# Substitutions at a Helical Face of an STAS/SEC14 Domain-Containing Protein

The binder covers a mostly helical surface of the target, an STAS/SEC14 domain-containing protein from Pseudomonadota. Apolar residues dominate this surface: I27, F31 and I34 on one stretch, and I71, I75, I77 and I79 on another. Charged residues sit among them, notably D35, D64, R67 and E70, and L107 and G108 lie at one edge. Every structure and every outcome reported here was computed; nothing was measured, so actual binding remains unknown.

Target sequence: MFEANVYNDGTLIVGRITGVVEPQSFINGIFWQIDSRNVGEVKDGFAQLYYDTDIEEIKVTEEDVRRIAEINSGIGINIGRFRTALVISHPEILSLAKLHQQLAQELGQEVELFETLDEGFAWLGCVNPEPERISL

The starting binder was a 79-residue minibinder. Its N-terminal loop and first two helices formed the modelled interface. In the loop, I3 lay against P23, I27, D64 and R67, and F4 against I27 and I71. In helix 1, V12 and Y15 met F31, while K11 formed a salt bridge with D35. In helix 2, K37 paired with E70 and D42 with R67, and N38 hydrogen-bonded to both R67 and E70.

Starting binder sequence: SKIFTDEVRKKVAKYLLNVVKNPKSPKELKQVFYVLKNLAYDKGGGYDIKEISELIKKAIKGDKEAIEELIKILEELLE

The two are predicted to dock like this:
Amino acid sequence: MFEANVYNDGTLIVGRITGVVEPQSFINGIFWQIDSRNVGEVKDGFAQLYYDTDIEEIKVTEEDVRRIAEINSGIGINIGRFRTALVISHPEILSLAKLHQQLAQELGQEVELFETLDEGFAWLGCVNPEPERISL
Amino acid sequence: SKIFTDEVRKKVAKYLLNVVKNPKSPKELKQVFYVLKNLAYDKGGGYDIKEISELIKKAIKGDKEAIEELIKILEELLE
Repeated sequence: MFEANVYNDGTLIVGRITGVVEPQSFINGIFWQIDSRNVGEVKDGFAQLYYDTDIEEIKVTEEDVRRIAEINSGIGINIGRFRTALVISHPEILSLAKLHQQLAQELGQEVELFETLDEGFAWLGCVNPEPERISL
Repeated sequence: SKIFTDEVRKKVAKYLLNVVKNPKSPKELKQVFYVLKNLAYDKGGGYDIKEISELIKKAIKGDKEAIEELIKILEELLE
């Protein structure tokens, strides 16, 4: 499951990865971001943070990550420049997140991994907008 | 593995169809290739990725027959 919420008047997206992790969820997220930007709910150049908690099963492969990166490169020009903080603790998801980071950096995107939510938000230049909900 | 649900595949194919019919730049048409490649891959072995790549190259140069064939492929993916 992948859930995303918008904060700070459309300048921050926080996504939570839980339960059964499927590649379809990330594709849905990409097109949700395009739609949200088109209607003004999300601003160009937004910051985003993704974190994992309560993982049950991982159905995403390295091949899926490469395919998602190809799709994102094809659409990325319409989303604008942004920073992505990844706060990933599950070892198998961390391996996939490092691959994502490598592929995104090759496209000129800023993707960084952090051990804590506070470090990730600080790097994005903001504070945790909802500490009671956004927690490990 | 399959990365599109049927619902998302149709939504994405409709988005790409609009791009192909009303491209804002050659770069936008190159971007269609990367998404279309992955839609075709999920649909199975009925599409030749090398052929799709060549159609995109021709469409960037303004080849109207290539554009019409890309539209046909995208319309099939909407089904």

Each mutant below was compared with the baseline, meaning the best design up to that point. A mutant replaced the baseline only if it was predicted to bind better.

## 1. V12→I and Y34→G

V12, in helix 1 of the binder, packed against target F31. Y34, in helix 2, made only slight contact with E70 and I71. The first substitution lengthened an apolar side chain; the second removed a large aromatic one.

The double mutant was predicted to be strongly deleterious, and the baseline was kept. No reliable complex was modelled, so the new contacts are unknown. Glycine may have loosened helix 2, but the two effects cannot be separated.

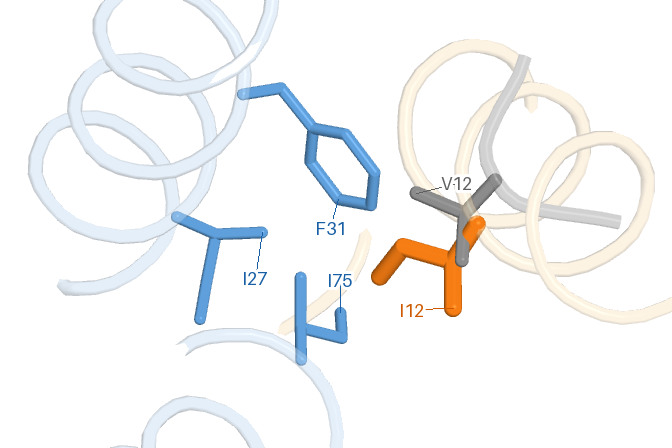
Close-up of V12→I near target residues I27, F31 and I75, with the old side chain in gray, the new one in orange and the target's residues in blue. In every panel, a dashed line is a polar contact in that particular model; only those that persist from model to model count as bonds in the text.

## 2. K2→Y and Y41→F

Binder K2, in the N-terminal loop, held target Q24 through a backbone hydrogen bond. Y41, in helix 2, hydrogen-bonded to E63 and packed against R67. One substitution introduced an aromatic ring, and the other removed a hydroxyl group.

Together they were predicted to diminish binding severely, so the baseline did not change. The model gave no trustworthy placement for this mutant. The bulky ring at position 2 may have crowded the loop, though the contacts do not show which substitution mattered.

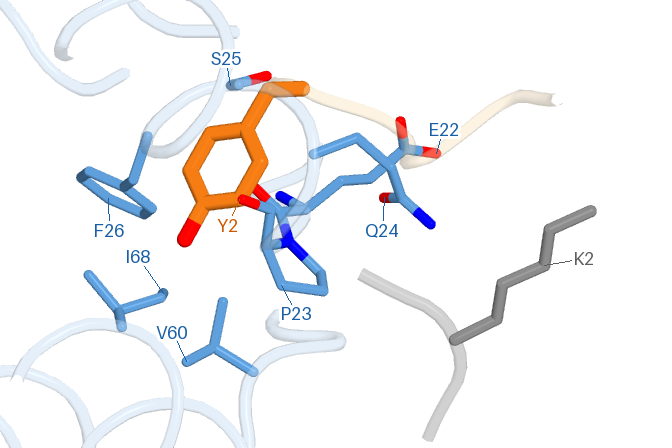
Close-up of K2→Y, with the variant laid onto the earlier design's pose, near target residues E22, P23, Q24, S25, F26, V60 and I68.

## 3. I3→L

Binder I3 lay in the loop against P23, I27, D64 and R67 of the target. Leucine has the same number of carbons but branches at a different point.

This single substitution was predicted to be beneficial, and L3 entered the baseline. L3 touched the same four target residues, so the contacts do not explain the gain. The different branching may simply have fitted this patch better.

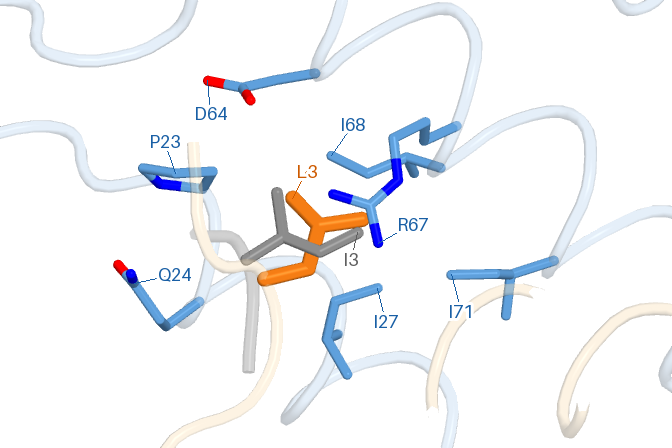
Close-up of I3→L near target residues P23, Q24, I27, D64, R67, I68 and I71.

## 4. Y34→R and D42→E

In this baseline, binder Y34 packed against target E70 and G74, and D42 formed a salt bridge with R67. The substitutions placed a positive charge at position 34 and lengthened the acid at position 42.

The mutant was predicted to bind worse, and neither substitution was retained. R34 still packed against E70 and gained a hydrogen bond to S73, but lost G74. E42 kept the salt bridge and also packed against R67. Exchanging the tyrosine ring for a charged chain may have cost apolar packing, although the paired design leaves this unproven.

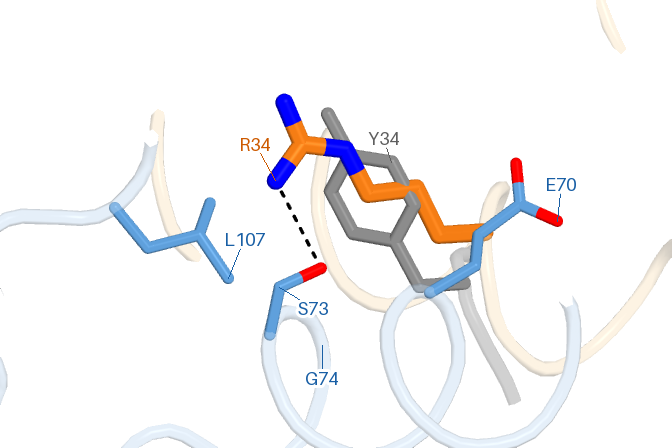
Close-up of Y34→R near target residues E70, S73, G74 and L107.

## 5. V35→P

Binder V35, in helix 2, packed against target I75. Proline is also apolar, but its ring restricts the backbone.

The substitution was predicted to be severely harmful, and V35 stayed in the baseline. The complex could not be modelled with confidence. Proline is poorly suited to the interior of a helix, so a disturbed helix 2 is the likely reason.

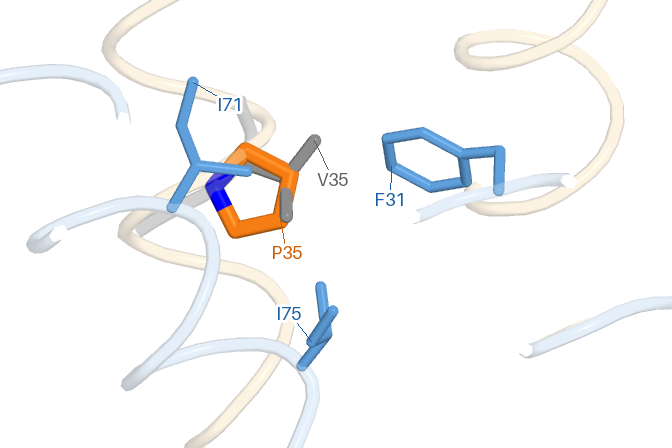
Close-up of V35→P, with the variant laid onto the earlier design's pose, near target residues F31, I71 and I75.

## 6. V12→A and Y34→L

Binder V12 still packed against target F31, and Y34 against E70 and G74. Here the side chain at position 12 was shortened, and the aromatic at position 34 became aliphatic.

The pair was predicted to boost binding, and both substitutions joined the baseline. A12 and L34 kept the contacts of the residues they replaced. Elsewhere, V8 gained N28 and F31 and V35 gained G74, while Q31 lost I75 and K37 lost its packing against E70, though not its salt bridge. The smaller alanine may have given V8 room to reach F31, but the share due to each substitution is unknown.

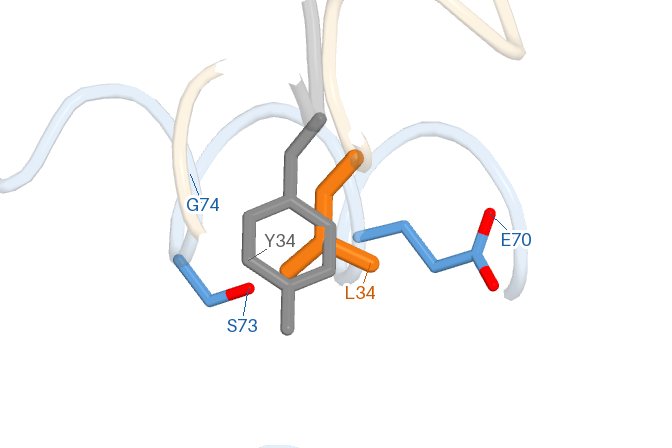
Close-up of Y34→L near target residues E70, S73 and G74.

## 7. F4→V and D42→W

Binder F4, in the loop, packed against target I27, F31 and I71. D42 maintained its salt bridge with R67. The mutant carried a smaller apolar residue at position 4 and a large, uncharged aromatic at position 42.

Binding was predicted to be far worse, and the baseline stood. No dependable pose emerged from which to read contacts. Tryptophan cannot replace aspartate's negative charge opposite R67, which is a plausible cause, although the trial does not isolate it.

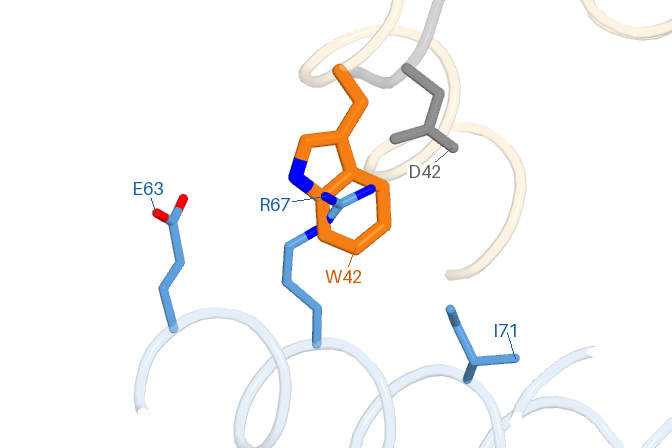
Close-up of D42→W, with the variant laid onto the earlier design's pose, near target residues E63, R67 and I71.

## 8. F4→V and Q31→G

The baseline still had F4 against target I27, F31 and I71. Binder Q31, in helix 2, packed against G74. Both substitutions reduced side-chain size.

This mutant was predicted to bind better and became the baseline. V4 made only slight contact with I27 and I71, as did G31 with G74 and N78. The S1 backbone hydrogen bond to D64, L3's packing on D64 and T5's on Q24 were lost. In return, the Y15 side chain hydrogen-bonded to the backbone of N78, E28 reached I77 and V35 reached I71. Less bulk may have let the helices settle closer, but the two substitutions were not tested separately.

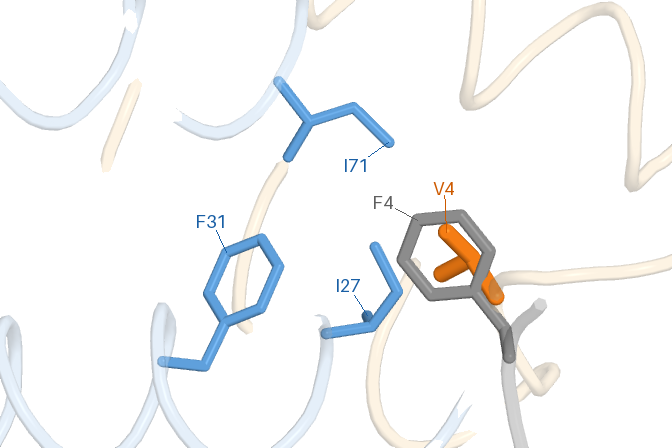
Close-up of F4→V near target residues I27, F31 and I71.

## 9. L3→P

Binder L3 now packed against target P23, I27 and R67. The substitution replaced its flexible apolar side chain with a compact ring.

It was predicted to be highly deleterious, and L3 was retained. The mutant had no well-defined modelled pose. Proline probably could not fill the space that leucine occupied.

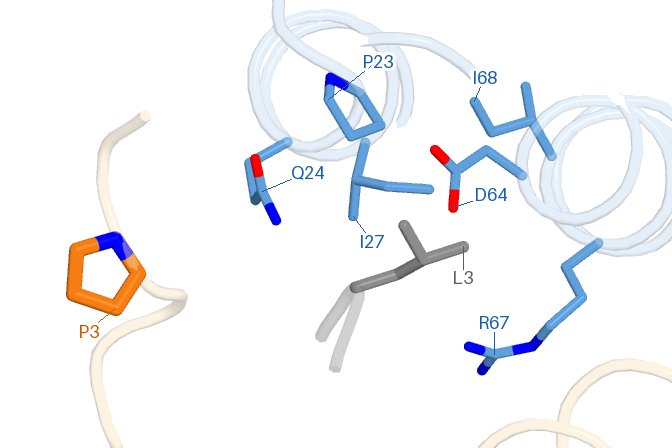
Close-up of L3→P, with the variant laid onto the earlier design's pose, near target residues P23, Q24, I27, D64, R67 and I68.

## 10. Y15→F, N18→R and E28→H

Binder Y15 packed against target I34, I75 and I79, and its side chain hydrogen-bonded to the backbone of N78. N18 made no steady contact. E28 packed against I77, while its backbone hydrogen-bonded to N78.

The triple mutant was predicted to be beneficial, and all three substitutions were carried forward. F15 lost the hydrogen bond but packed against N78 as well as the three isoleucines. R18 hydrogen-bonded to N38, and H28 added packing on N78 while keeping its backbone bond. The added contacts at positions 18 and 28 may have outweighed the lost hydroxyl, but no single substitution can be credited.

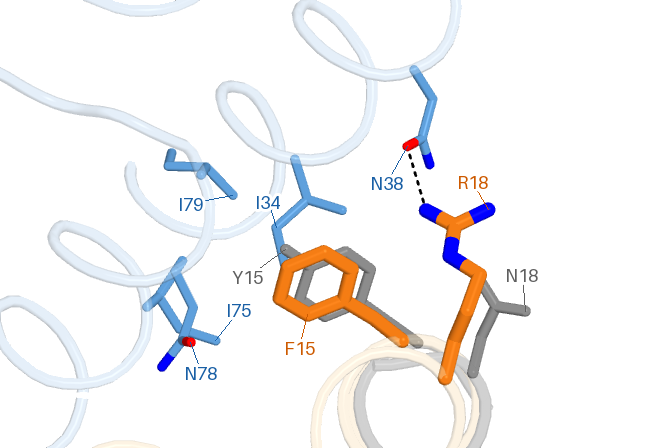
Close-up of Y15→F and N18→R near target residues I34, N38, I75, N78 and I79.

## 11. K27→N and D42→L

Binder K27 lightly touched target I77, E106, L107 and G108 from helix 2. D42 held R67 through a salt bridge. The substitutions removed a charge at each position.

The outcome was predicted to be much worse, leaving the baseline intact. The binder shifted on the target: L3 lost P23, I27 and R67, while A12 gained I34, N38 packed against E70 and L39 reached I71. N27 made only slight contact with I77, and L42 packed against I27 and R67. Leucine's lack of charge opposite R67 is the likeliest problem, though K27→N may have contributed.

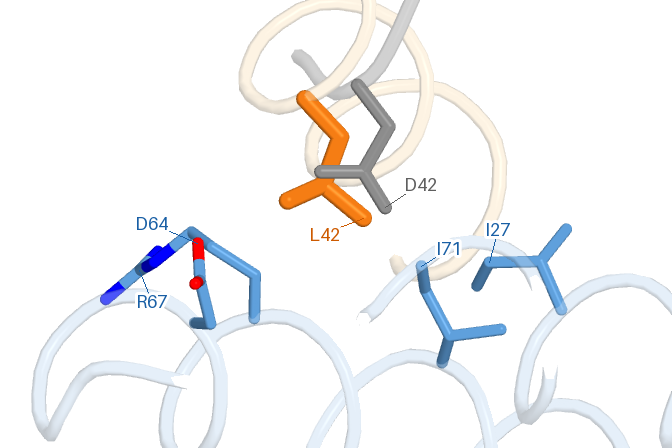
Close-up of D42→L, with the old binder laid onto the new pose, near target residues I27, D64, R67 and I71.

## 12. F15→N and R18→Y

Binder F15 lay among target I34, I75, N78 and I79, and R18 hydrogen-bonded to N38. The mutant placed a small polar residue at position 15 and an aromatic at position 18.

The combination was predicted to be strongly harmful and was not adopted. N15 made only slight contact with I34 and N38, and Y18 had no steady contact. Polar asparagine was probably a poor match for the isoleucines around position 15, although R18→Y also removed a hydrogen bond.

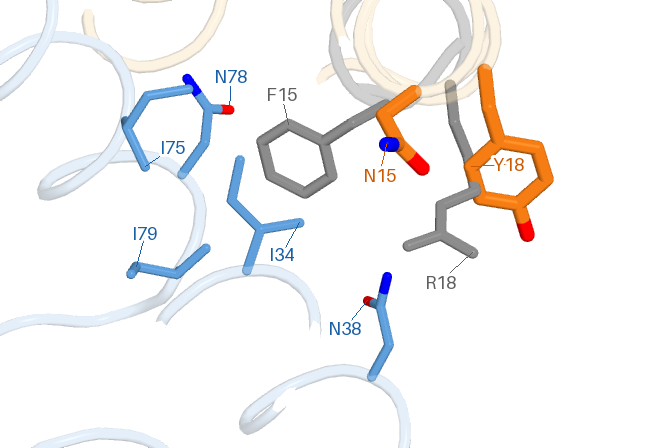
Close-up of F15→N and R18→Y near target residues I34, N38, I75, N78 and I79.

## 13. H28→S, K30→L and G31→I

Binder H28 packed against target I77 and N78 and made a backbone hydrogen bond to N78. K30 packed against L107, and G31 lightly touched G74, N78 and L107.

The triple mutant was predicted to diminish binding greatly, so the baseline persisted. S28 kept only slight contact with N78, and L30 made no steady contact. I31 packed against G74 and I77, L3 gained I68, and V35 lost I75. Serine may have been too short to cover I77, but the other two substitutions could also have contributed.

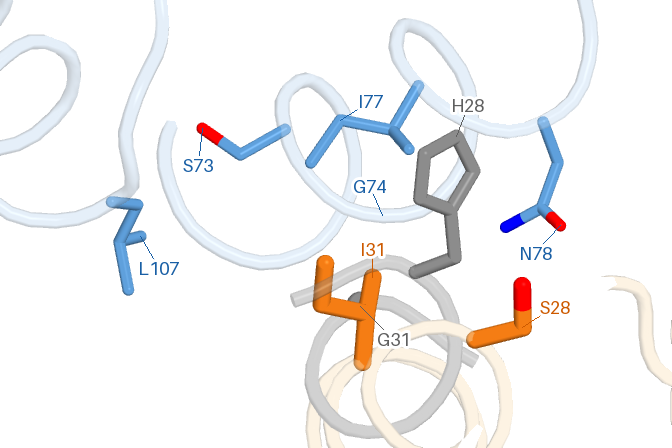
Close-up of G31→I and H28→S near target residues S73, G74, I77, N78 and L107.

## 14. V4→F and Y41→I

Binder V4 made slight contact with target I27 and I71, while Y41 packed against R67. The mutant restored the larger aromatic at position 4 and placed an aliphatic residue at position 41.

The change was predicted to be neutral, and the baseline was left as it was. F4 packed against I27, F31 and I71, and I41 still packed against R67. K27, L34 and K37 gained contacts with I77, G74 and E70 respectively, while H28 lost I77 and K30 lost L107. These gains and losses may have roughly cancelled.

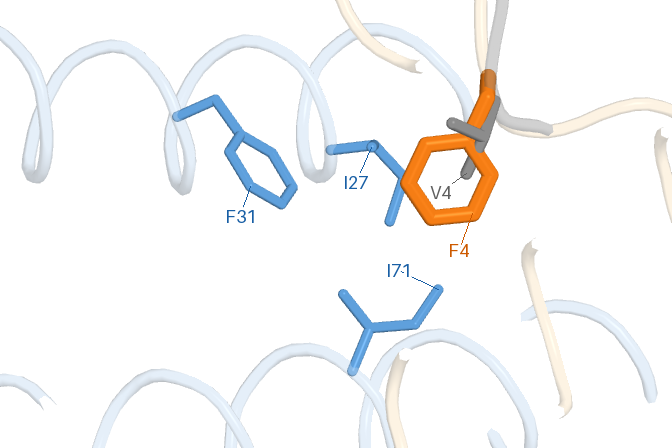
Close-up of V4→F near target residues I27, F31 and I71.

## 15. K2→P

Binder K2 held target Q24 through its backbone. The substitution exchanged a long charged side chain for a compact ring.

It was predicted to be harmless but no improvement, and K2 remained. P2 kept the backbone hydrogen bond to Q24. Because that contact does not involve the side chain, the lysine was probably dispensable here.

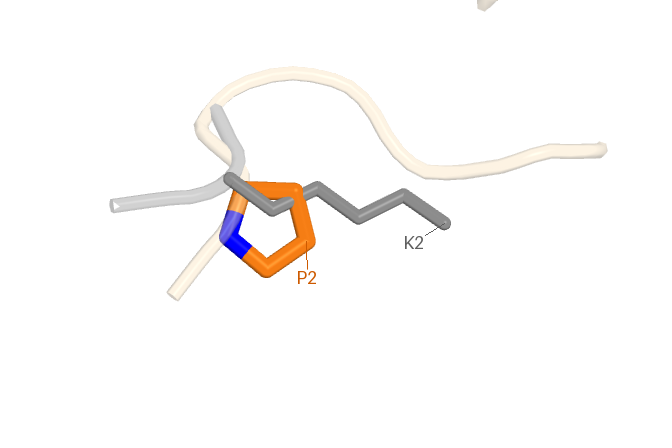
Close-up of K2→P, where no target residue is close enough to be drawn.

## 16. L3→Q, V35→I and N38→D

Binder L3 packed against target P23, I27 and R67, and V35 against I71, G74 and I75. N38 hydrogen-bonded to R67 and E70, made a backbone hydrogen bond to R67, and packed against R67 and I71.

The triple mutant was predicted to bind far worse, and the baseline was unchanged. Its placement was too uncertain to list contacts. Aspartate may have been repelled by the like charge of E70, but any of the three substitutions could have been responsible.

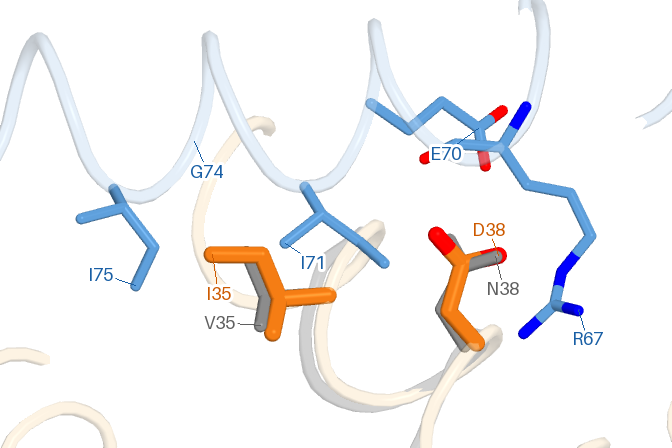
Close-up of V35→I and N38→D, with the variant laid onto the earlier design's pose, near target residues R67, E70, I71, G74 and I75.

## 17. N38→P

The same binder residue, N38, was then replaced alone, with its hydrogen bonds to target R67 and E70 and its packing on R67 and I71 at stake.

The substitution was predicted to be very deleterious, and N38 was kept. P38 packed only against I71. H28, K30 and L34 lost I77, L107 and E70 respectively, although L3 gained I68, V8 gained I27 and K11 gained F31. Proline's side chain cannot form hydrogen bonds, which fits the loss at R67 and E70.

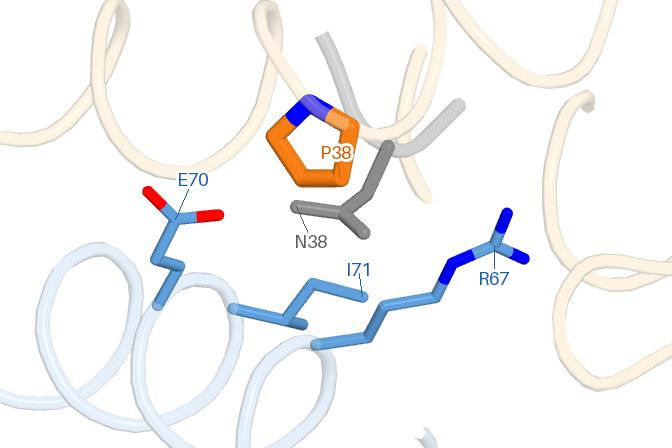
Close-up of N38→P near target residues R67, E70 and I71.

## Overall best design

The best design was the triple mutant with F15, R18 and H28, which also carried L3, V4, A12, G31 and L34 from earlier rounds. It was predicted to bind far better than the starting binder, with a confidently modelled interface.

Final binder sequence: SKLVTDEVRKKAAKFLLRVVKNPKSPKHLKGVFLVLKNLAYDKGGGYDIKEISELIKKAIKGDKEAIEELIKILEELLE

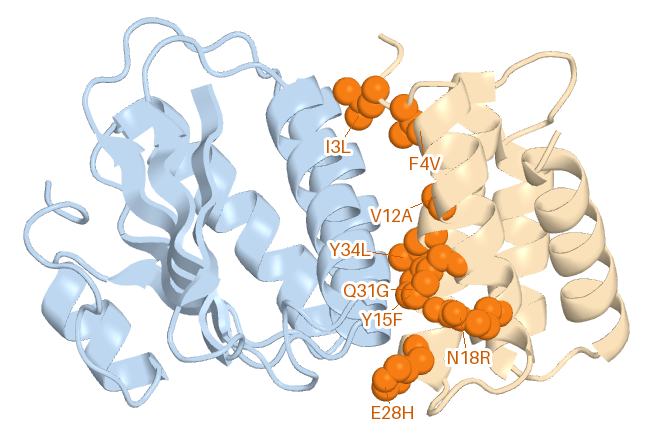
The whole final complex, with the target in pale blue, the binder in pale orange and the side chains that differ from the start shown as orange spheres.

## What this target wants from a binder

The predictions favored an apolar loop anchor at position 3 to meet target P23, I27 and R67. Leucine was better than isoleucine, and proline was strongly disfavored. Position 4 appeared tolerant of valine or phenylalanine, and position 2 accepted proline because its contact came from the backbone. Tyrosine at position 2 failed only in a pair.

In helix 1, the favored designs had a small alanine facing F31 and an aromatic at position 15 among I34, I75 and I79. Asparagine at position 15 was part of a poor mutant. Arginine at position 18 offered a hydrogen bond to N38, but its separate value is unknown.

In helix 2, the clearest needs were valine at position 35 against I71, G74 and I75, and asparagine at position 38 to hydrogen-bond with R67 and E70. Proline alone was strongly harmful at either site. An acid at position 42 appeared important for pairing with R67: both mutants that lost this charge were predicted to be far worse, though each carried a second substitution. Leucine at position 34, glycine at 31 and histidine at 28 belonged to favored combinations, so their individual contributions remain open. The pairings of K11 with D35 and K37 with E70 persisted in the final design but were never tested directly.

Overall, the predictions favored apolar side chains that fit the isoleucine-rich surface, with matched polar or charged partners at R67 and E70. They disfavored proline within helix 2 and at position 3.